Interviewer: The target is a DinB family protein from a Chloroflexota bacterium: MTPEIETYSKYIRKQIADVHAALKGLSEEQLNQRPDVPGANSGYVIATHVLGNARAWVLGIVCGQPLRRDRPGEFAAAGTYEELGKAACALSGEIDAALAVLDRSTLNDRFMPPQELWGEGEAQEITRREGLAHVLEHASMHLWQIQLTLDLISQG

The starting binder is a nanobody: QVQLQESGGGLVQAGGSLRLSCAASGSDIDGFIMDWDRQAPGKQRELVATIGSLGFTKYADSVKGRFTISRDNAKNTVYLQMNSLKPEDTAVYYCNAENVTGSDEPLDYWGQGTQVTVSS

Modelled complex:
């Protein structure tokens, strides 16, 4: 694994761990509670969505593995802190293994991602490097969304 | 396999300060989620502070503004700076390390604890 790809793997896996840890100490009710704001998501939903995005983009879009994404299911999810931990652990291992064999010479190749793995809107031509950067950005934004969500739950 | 050893506890007057240290051995804590928990006699263990592998921090409401968690990965150590101590902070303080990156299931390691006693 090249230093650049190793850095992506390391930081994506750290963000996945931090997203899970941000929910530590909540009761199961709090973990699955939507704030009293229209359209708000529970911490469990947000974390599930972060895992779904990372899986689809790293394994599917960047690494080309055949997989399907149930994005609507991410936003309907509920469960336990321990279930999230197992999912995060499994995904981290899959990400590290997939990036370990990624050919560095393809990082700047432009391609059209599969529409079914793209989030909202029409898929756009990207590079693999841009796909990895998206995962980092996405996970960071949602970590802070979780923090705000928990503040709303604890005040409410 | 990670071993955690807490230190820095002791007896302190209300309003005082203590700094707890948690030294890790057996593995590099870079990539681990580190926590401080506490348990008073007859009570359940409660989460006090969490520090993420990338620096995210989280605090129990009862300690916000008074306690600061930090990590020094080069020294393989986590700290809890405790200011404005109150008698209700009296407890055994435990260090915890969690890793979700290296196995089929999350790994969870605990230290043996250090006593903090806040008088009057």
């Amino acid at each position: 694994m090249t230093p650049e790809i190793e850095t992506y793997s390391k930081y994506i896996r750290k963000q996945i761990a931090d997203v899970h840890a941000a929910l530590k100490g909540l009761s199961e009710e709090q973990l699955n509670q939507r704030p009293d704001v229209p359209g708000a998501n529970s911490g469990y939903v947000i974390a599930t969505h972060v895992l779904g995005n990372a899986r689809a983009w790293v394994l599917g879009i960047v690494c080309g593995q055949p997989l399907r994404r149930d994005r609507p299911g991410e936003f309907a999810a509920a469960g336990t802190y321990e279930e999230l931990g197992k999912a995060a652990c499994a995904l981290s291992g899959e990400i590290d293994a997939a990036l370990a064999v990624l050919d560095r010479s393809t990082l700047n190749d432009r391609f059209m991602p599969p529409q079914e793995l793209w989030g909202e809107g029409e898929a756009q031509e990207i590079t693999r490097r841009e796909g990895l950067a998206h995962v980092l950005e996405h996970a960071s934004m949602h970590l802070w969304q979780i923090q705000l969500t928990l503040d709303l739950i604890s005040q409410g | 396999q990670v071993q955690l050893q807490e230190s820095g506890g002791g007896l302190v007057q209300a309003g005082g300060s203590l700094r707890l240290s948690c030294a890790a051995s057996g593995s590099d804590i870079d990539g681990f989620i580190m926590d401080w928990d506490r348990q008073a006699p007859g009570k359940q263990r409660e989460l006090v502070a969490t520090i993420g592998s990338l620096g995210f921090t989280k605090y129990a409401d009862s300690v916000k503004g008074r306690f600061t968690i930090s990590r020094d990965n080069a020294k393989n150590t986590v700290y809890l700076q405790m200011n404005s101590l109150k008698p209700e902070d009296t407890a055994v303080y435990y260090c915890n390390a969690e890793n979700v990156t290296g196995s089929d299931e999350p790994l969870d390691y605990w230290g043996q604890g250090t006593q903090v006693t806040v008088s009057s």

Where do they meet?

Designer: Mainly along the target helix running through K14, A17, D18 and A21, with K24 in the loop beyond. The binder's CDR1 and CDR2 cover this stretch, while CDR3 reaches another target helix around Y81 and C89. Numbering is sequential along each chain, not an antibody scheme. Every structure and binding outcome here is computed rather than measured.

Interviewer: The first design is F56Y/S103A. In CDR2, F56 rests on target A21, A22 and L143; in CDR3, S103 grazes target C89. Does this variant enhance binding?

Designer: Yes, predicted binding improves, and this becomes the running best. Y56 keeps those contacts and adds target D18, while A103 still grazes C89. Binder I33 and E98 also pick up target H20. Tyrosine plausibly suits this partly polar patch, though neither mutation can take sole credit.

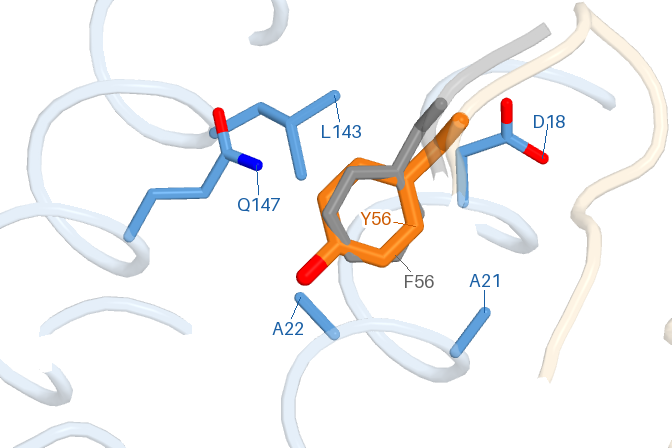
F56Y, with the old side chain gray, the new one orange, and target D18, A21, A22, L143 and Q147 blue. These views use one predicted model apiece and draw its polar contacts as dashes; the text goes by what most predictions agree on, which may be fewer bonds.

Interviewer: In CDR1, D35 forms a salt bridge with target K24; in CDR2, K58 hydrogen-bonds to the target backbone at A22 and K24. True or false: D35Q/K58Y makes a weaker binder.

Designer: True, it is predicted to be far weaker. No reliable pose emerges, so the new contacts are unknown. Removing two charged groups that serve the same target loop is a likely cause.

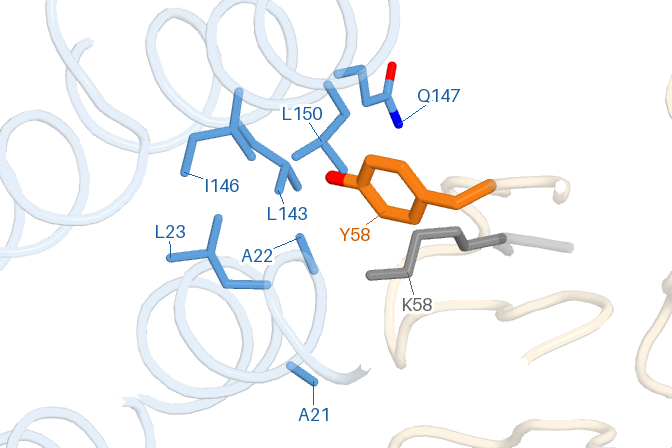
K58Y near target A21, A22, L23 and L143.

Interviewer: Binder Y56 lies against target D18, A21, A22 and L143, and T101 in CDR3 against target R13. What does Y56W/T101S do to the strength of the complex?

Designer: It weakens the modelled complex. W56 hydrogen-bonds to D18 but leaves L143, and S101 has no lasting contact. The larger ring may fit less well, or threonine's methyl group may be missed.

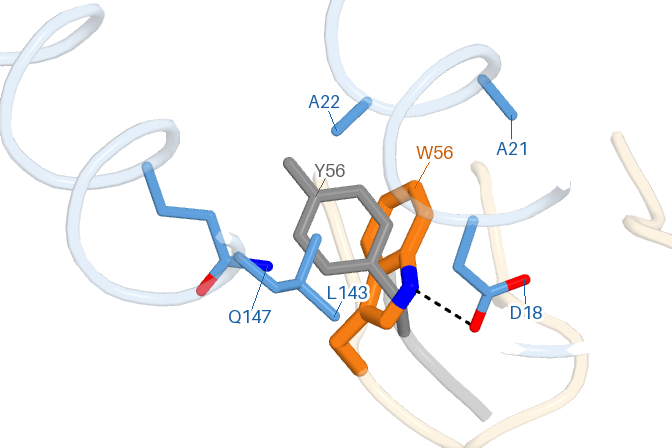
Y56W beside target D18, A21, A22 and L143.

Interviewer: G102 in CDR3 has no stable contact with the target. Does G102E enhance binding?

Designer: No, it reduces predicted binding. E102 only brushes target R13, while binder Y56 loses target A21 and binder V100 loses target H20. The glutamate may unsettle the loop without earning a salt bridge in return.

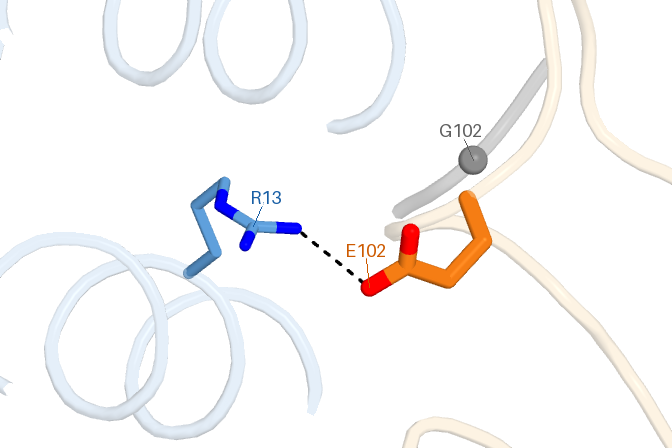
G102E near target R13.

Interviewer: G52 in CDR2 lightly touches target D18 and A21. True or false: G52Y weakens the binder.

Designer: True, and the predicted loss is large. Y52 presses against target D18, A21 and A22, but binder Y56 loses D18 and A21, and binder I33 loses target H20. The new ring seems to displace its neighbours from the helix.

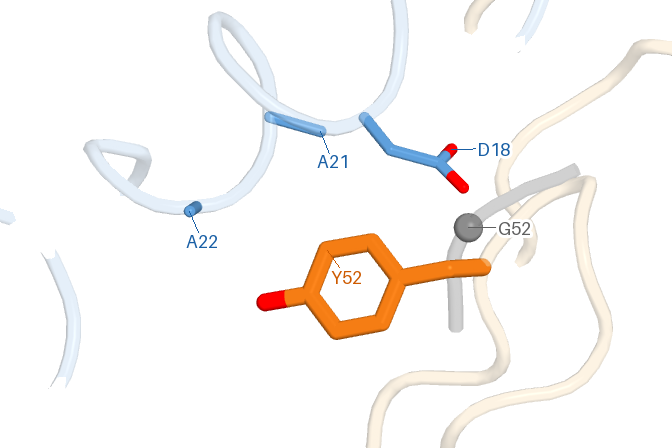
G52Y beside target D18, A21 and A22.

Interviewer: In CDR2, S53 hydrogen-bonds to target D18 and the K14 backbone, and L54 nestles among target Y11, K14 and Q15. What does S53T/L54F do to the complex?

Designer: It is predicted to weaken it greatly. Both positions keep their contacts, yet binder Y56 again loses target D18 and A21, and binder I33 loses target H20. Extra bulk at either position may shift how the loop sits.

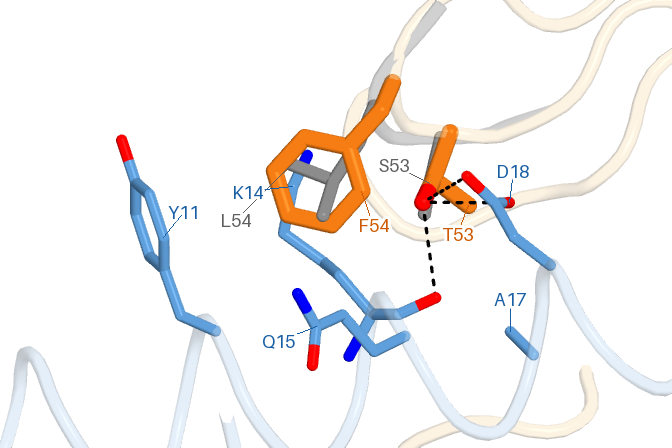
S53T/L54F with target Y11, K14, Q15 and D18.

Interviewer: Back to binder Y56, whose ring spans target D18, A21, A22 and L143. Does Y56R enhance binding?

Designer: No, computed binding falls sharply. R56 keeps L143 and hydrogen-bonds to target Q147, but gives up D18, A21 and A22. A flexible, charged chain is probably a poor substitute for a flat ring over two alanines.

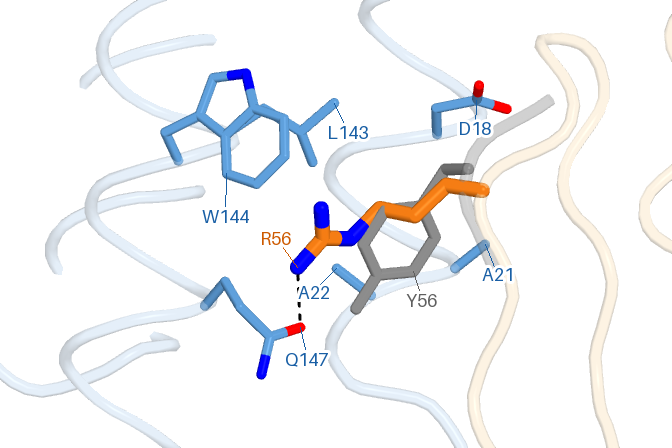
Y56R with target D18, A21, A22, L143 and Q147.

Interviewer: Binder S53 bonds to target K14 and D18, and binder A103 skims target C89. True or false: S53W/A103T makes a weaker binder.

Designer: True, much weaker in the prediction, with no dependable pose to inspect. I suspect tryptophan is too large for a position so near the helix, although its effect cannot be separated from that of A103T.

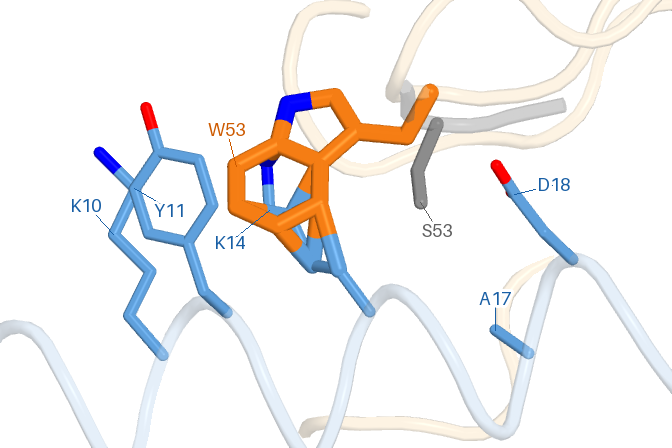
S53W near target K10, Y11, K14, A17 and D18.

Interviewer: V100 in CDR3 sits against target A17 and H20, with a backbone hydrogen bond to target C89. What does V100I do to the strength of the complex?

Designer: Nothing notable is predicted, so valine stays. I100 keeps A17 and H20 and adds packing against target I16 and C89, but loses the hydrogen bond. The gains and the loss may cancel.

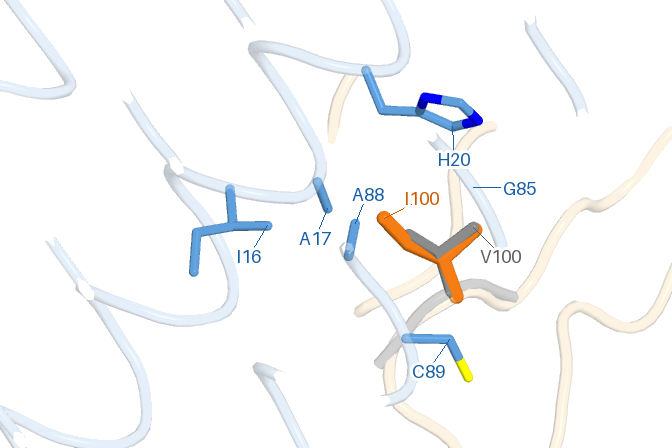
V100I among target I16, A17, H20 and C89.

Interviewer: Next is S53N/D108G. Binder S53 has its bonds to target K14 and D18, while D108 in CDR3 just reaches target K24. Does this design enhance binding?

Designer: No, expected binding drops steeply. N53 still bonds to D18 but no longer to the K14 backbone, and G108 makes no steady contact. Binder Y56 also loses target D18 and A21. Asparagine may shift CDR2, or glycine may loosen CDR3.

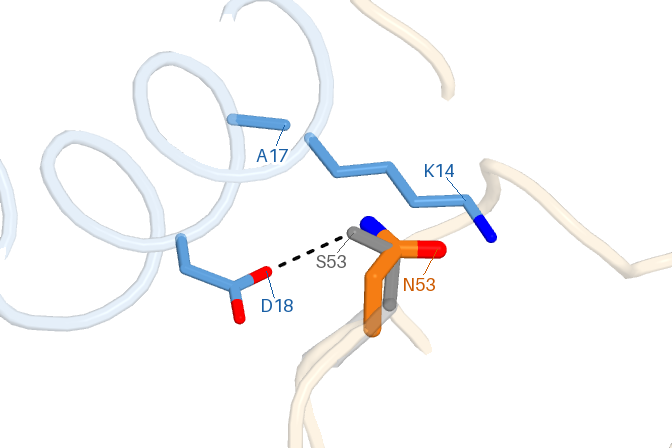
S53N beside target K14, A17 and D18.

Interviewer: Binder G52 makes only glancing contact with target D18 and A21. True or false: G52P weakens binding.

Designer: True, it becomes far weaker in the model. P52 touches the same residues just as lightly, but binder S53 loses its bond to the target K14 backbone and binder Y56 loses target D18. The loop may need glycine's small size or its backbone freedom.

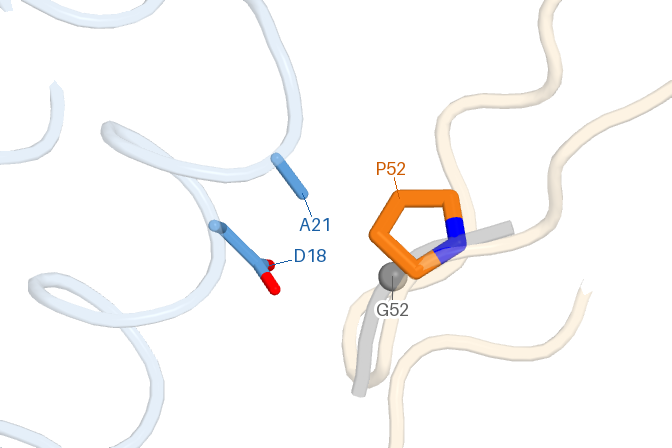
G52P beside target D18 and A21.

Interviewer: In CDR3, D104 grazes target C89 and L107 has no persistent target contact. What does D104G/L107E do to the complex?

Designer: It strengthens the predicted complex and joins F56Y/S103A in the running best. Neither new residue gains a contact, so any explanation is indirect. Binder V100 now meets target G85 and A88, and its backbone bond moves from target C89 to S92, suggesting that CDR3 settles differently.

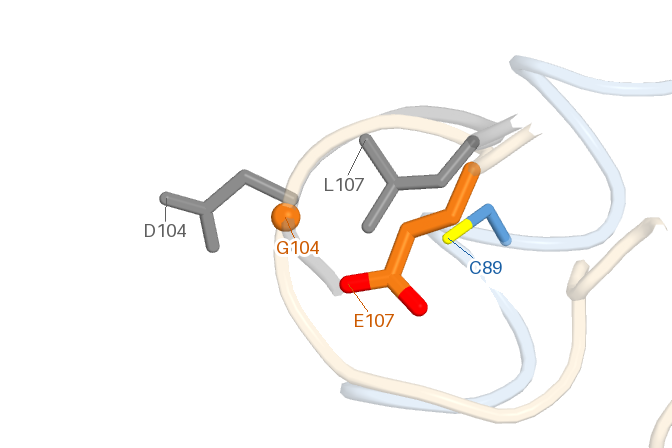
D104G/L107E with target C89.

Interviewer: In this background, binder G102 brushes target C89, S92 and G93. Does G102E enhance binding here?

Designer: No, predicted binding is essentially unaltered, and glycine stays. E102 merely skims C89 and S92. The same mutation was costly before D104G/L107E, so its effect seems to depend on the surrounding loop, perhaps on whether D104 supplies another negative charge nearby.

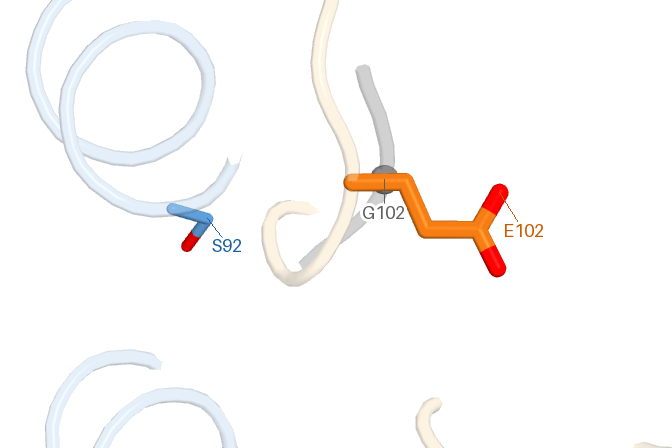
G102E near target S92.

Interviewer: I33 in CDR1 covers target A17, H20 and A21, and binder G104 grazes target C89. True or false: I33D/G104W makes a weaker binder.

Designer: True, it is computed to be weaker. W104 finds target G93 and E94, but D33 keeps only A21 and sits near the like charge of target D18. Lost hydrophobic packing and repulsion probably outweigh anything the tryptophan adds.

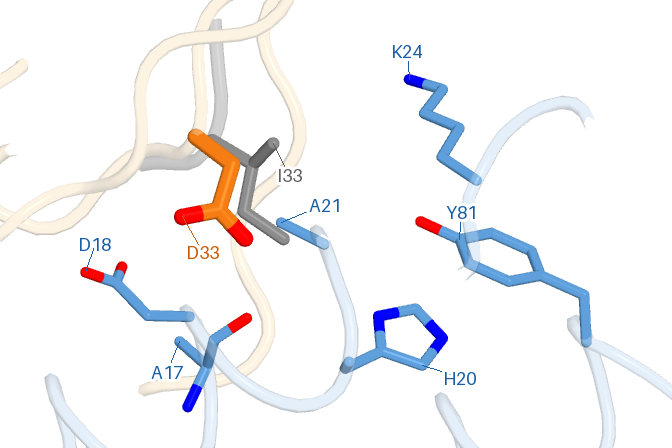
I33D among target A17, D18, H20 and A21.

Interviewer: G31 in CDR1 lightly touches target K14 and A17. Binder Y56 retains its packing and now also hydrogen-bonds to target D18 and Q147. What does G31K/Y56R do to the complex?

Designer: It greatly weakens it in the prediction. K31 finds no steady partner, and R56 holds only target L143 and Q147. This resembles Y56R alone, so losing the ring is the likely main cause.

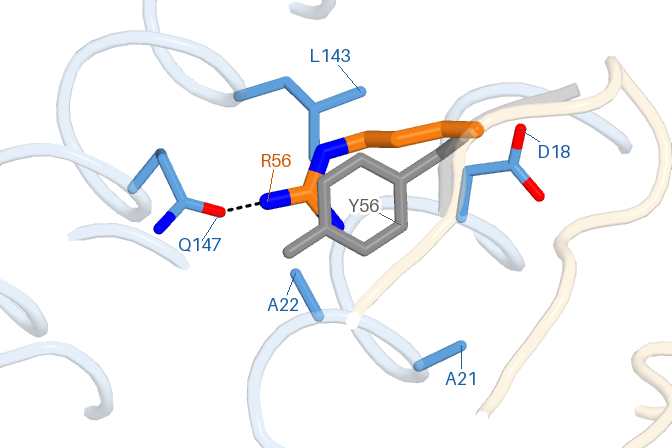
Y56R beside target D18, A21, A22, L143 and Q147.

Interviewer: Binder I33 rests on target A17, H20 and A21, and binder S53 bonds to target K14 and D18. Does I33V/S53K enhance binding?

Designer: No, it reduces modelled binding. The shorter V33 misses H20. K53 lies along K14 and A17, keeping only its backbone hydrogen bond to D18. Reduced reach at 33 could be responsible, as could a long, positive side chain beside target K14.

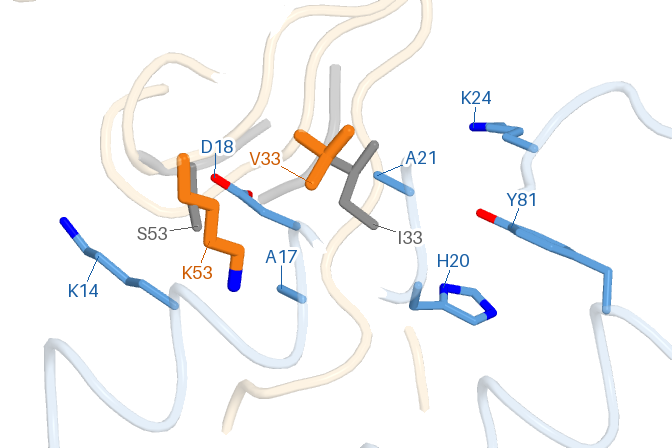
I33V/S53K with target K14, A17, D18, H20 and A21.

Interviewer: Binder G52 still only skims target D18 and A21. True or false: G52T weakens the binder.

Designer: True, by a wide predicted margin. T52 gains a hydrogen bond to D18, yet binder Y56 loses D18 and A21, and binder I33 loses target H20. Taken with tyrosine and proline, this suggests there is little room for a side chain here.

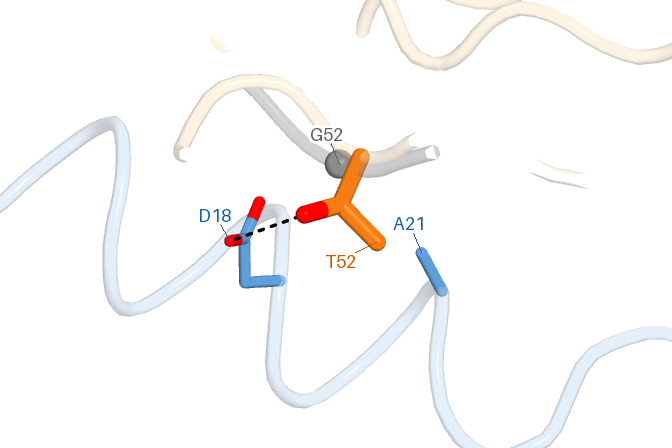
G52T beside target D18 and A21.

Interviewer: Binder S53 leans on target K14 and hydrogen-bonds to its backbone and to target D18. What does S53P do to the strength of the complex?

Designer: It strengthens the predicted complex and becomes the running best. P53 gives up those hydrogen bonds and fits against target K14 and A17, while binder T50 gains target A21. Serine's bonds are therefore dispensable in the model. A compact, rigid proline may hold CDR2 in a suitable shape without crowding its neighbours.

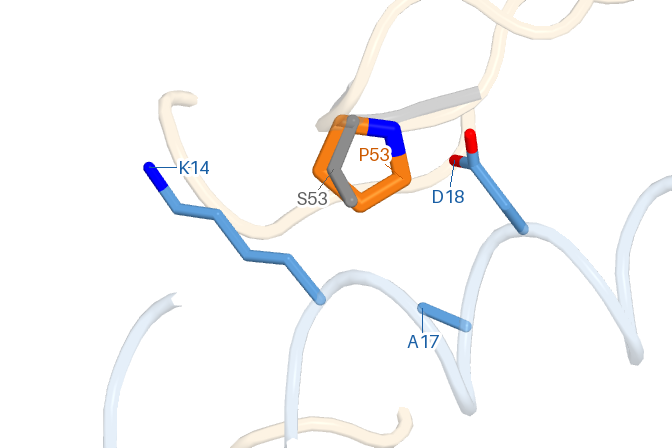
S53P beside target K14, A17 and D18.

Interviewer: Which design is best overall?

Designer: The one carrying S53P/F56Y/S103A/D104G/L107E, which is predicted to bind far better than the start and has a confidently modelled interface: QVQLQESGGGLVQAGGSLRLSCAASGSDIDGFIMDWDRQAPGKQRELVATIGPLGYTKYADSVKGRFTISRDNAKNTVYLQMNSLKPEDTAVYYCNAENVTGAGEPEDYWGQGTQVTVSS

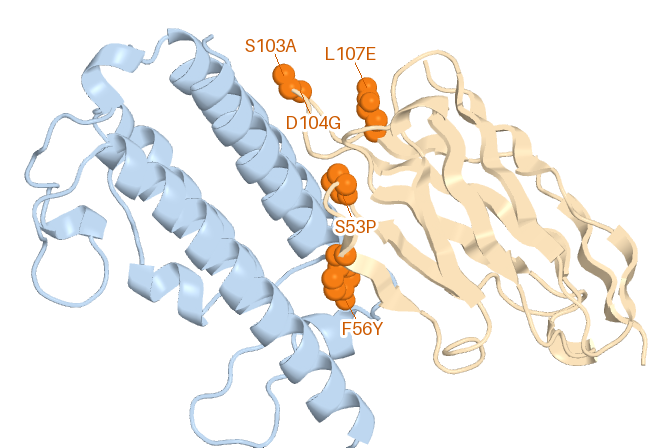
The final complex, with the target pale blue, the binder pale orange and the side chains that differ from the start as orange spheres.

Interviewer: So what does this target want from a binder?

Designer: The predictions favor a close fit along the target helix from K14 to A22. On the binder, that means hydrophobic I33, glycine at 52, compact proline at 53, and tyrosine at 56, which covers target A21, A22 and L143 and bonds to Q147. The backbones of binder L54 and Y56 supply hydrogen bonds to target D18.

Around that core, the modelled interface pairs binder acids with target lysines: D30 with K14, and D35 and E98 with K24. Binder K58 holds the target backbone, while binder V100, T101 and P106 provide CDR3 packing, with isoleucine tolerated at 100.

The predictions argue against replacing binder G52, or placing arginine at 56. Less directly, because the mutations come in pairs, they disfavor bulk at 53, an acid at 33, and removing the charges at 35 and 58 together. A new contact tends not to pay when it pulls binder I33 and Y56 away from the helix.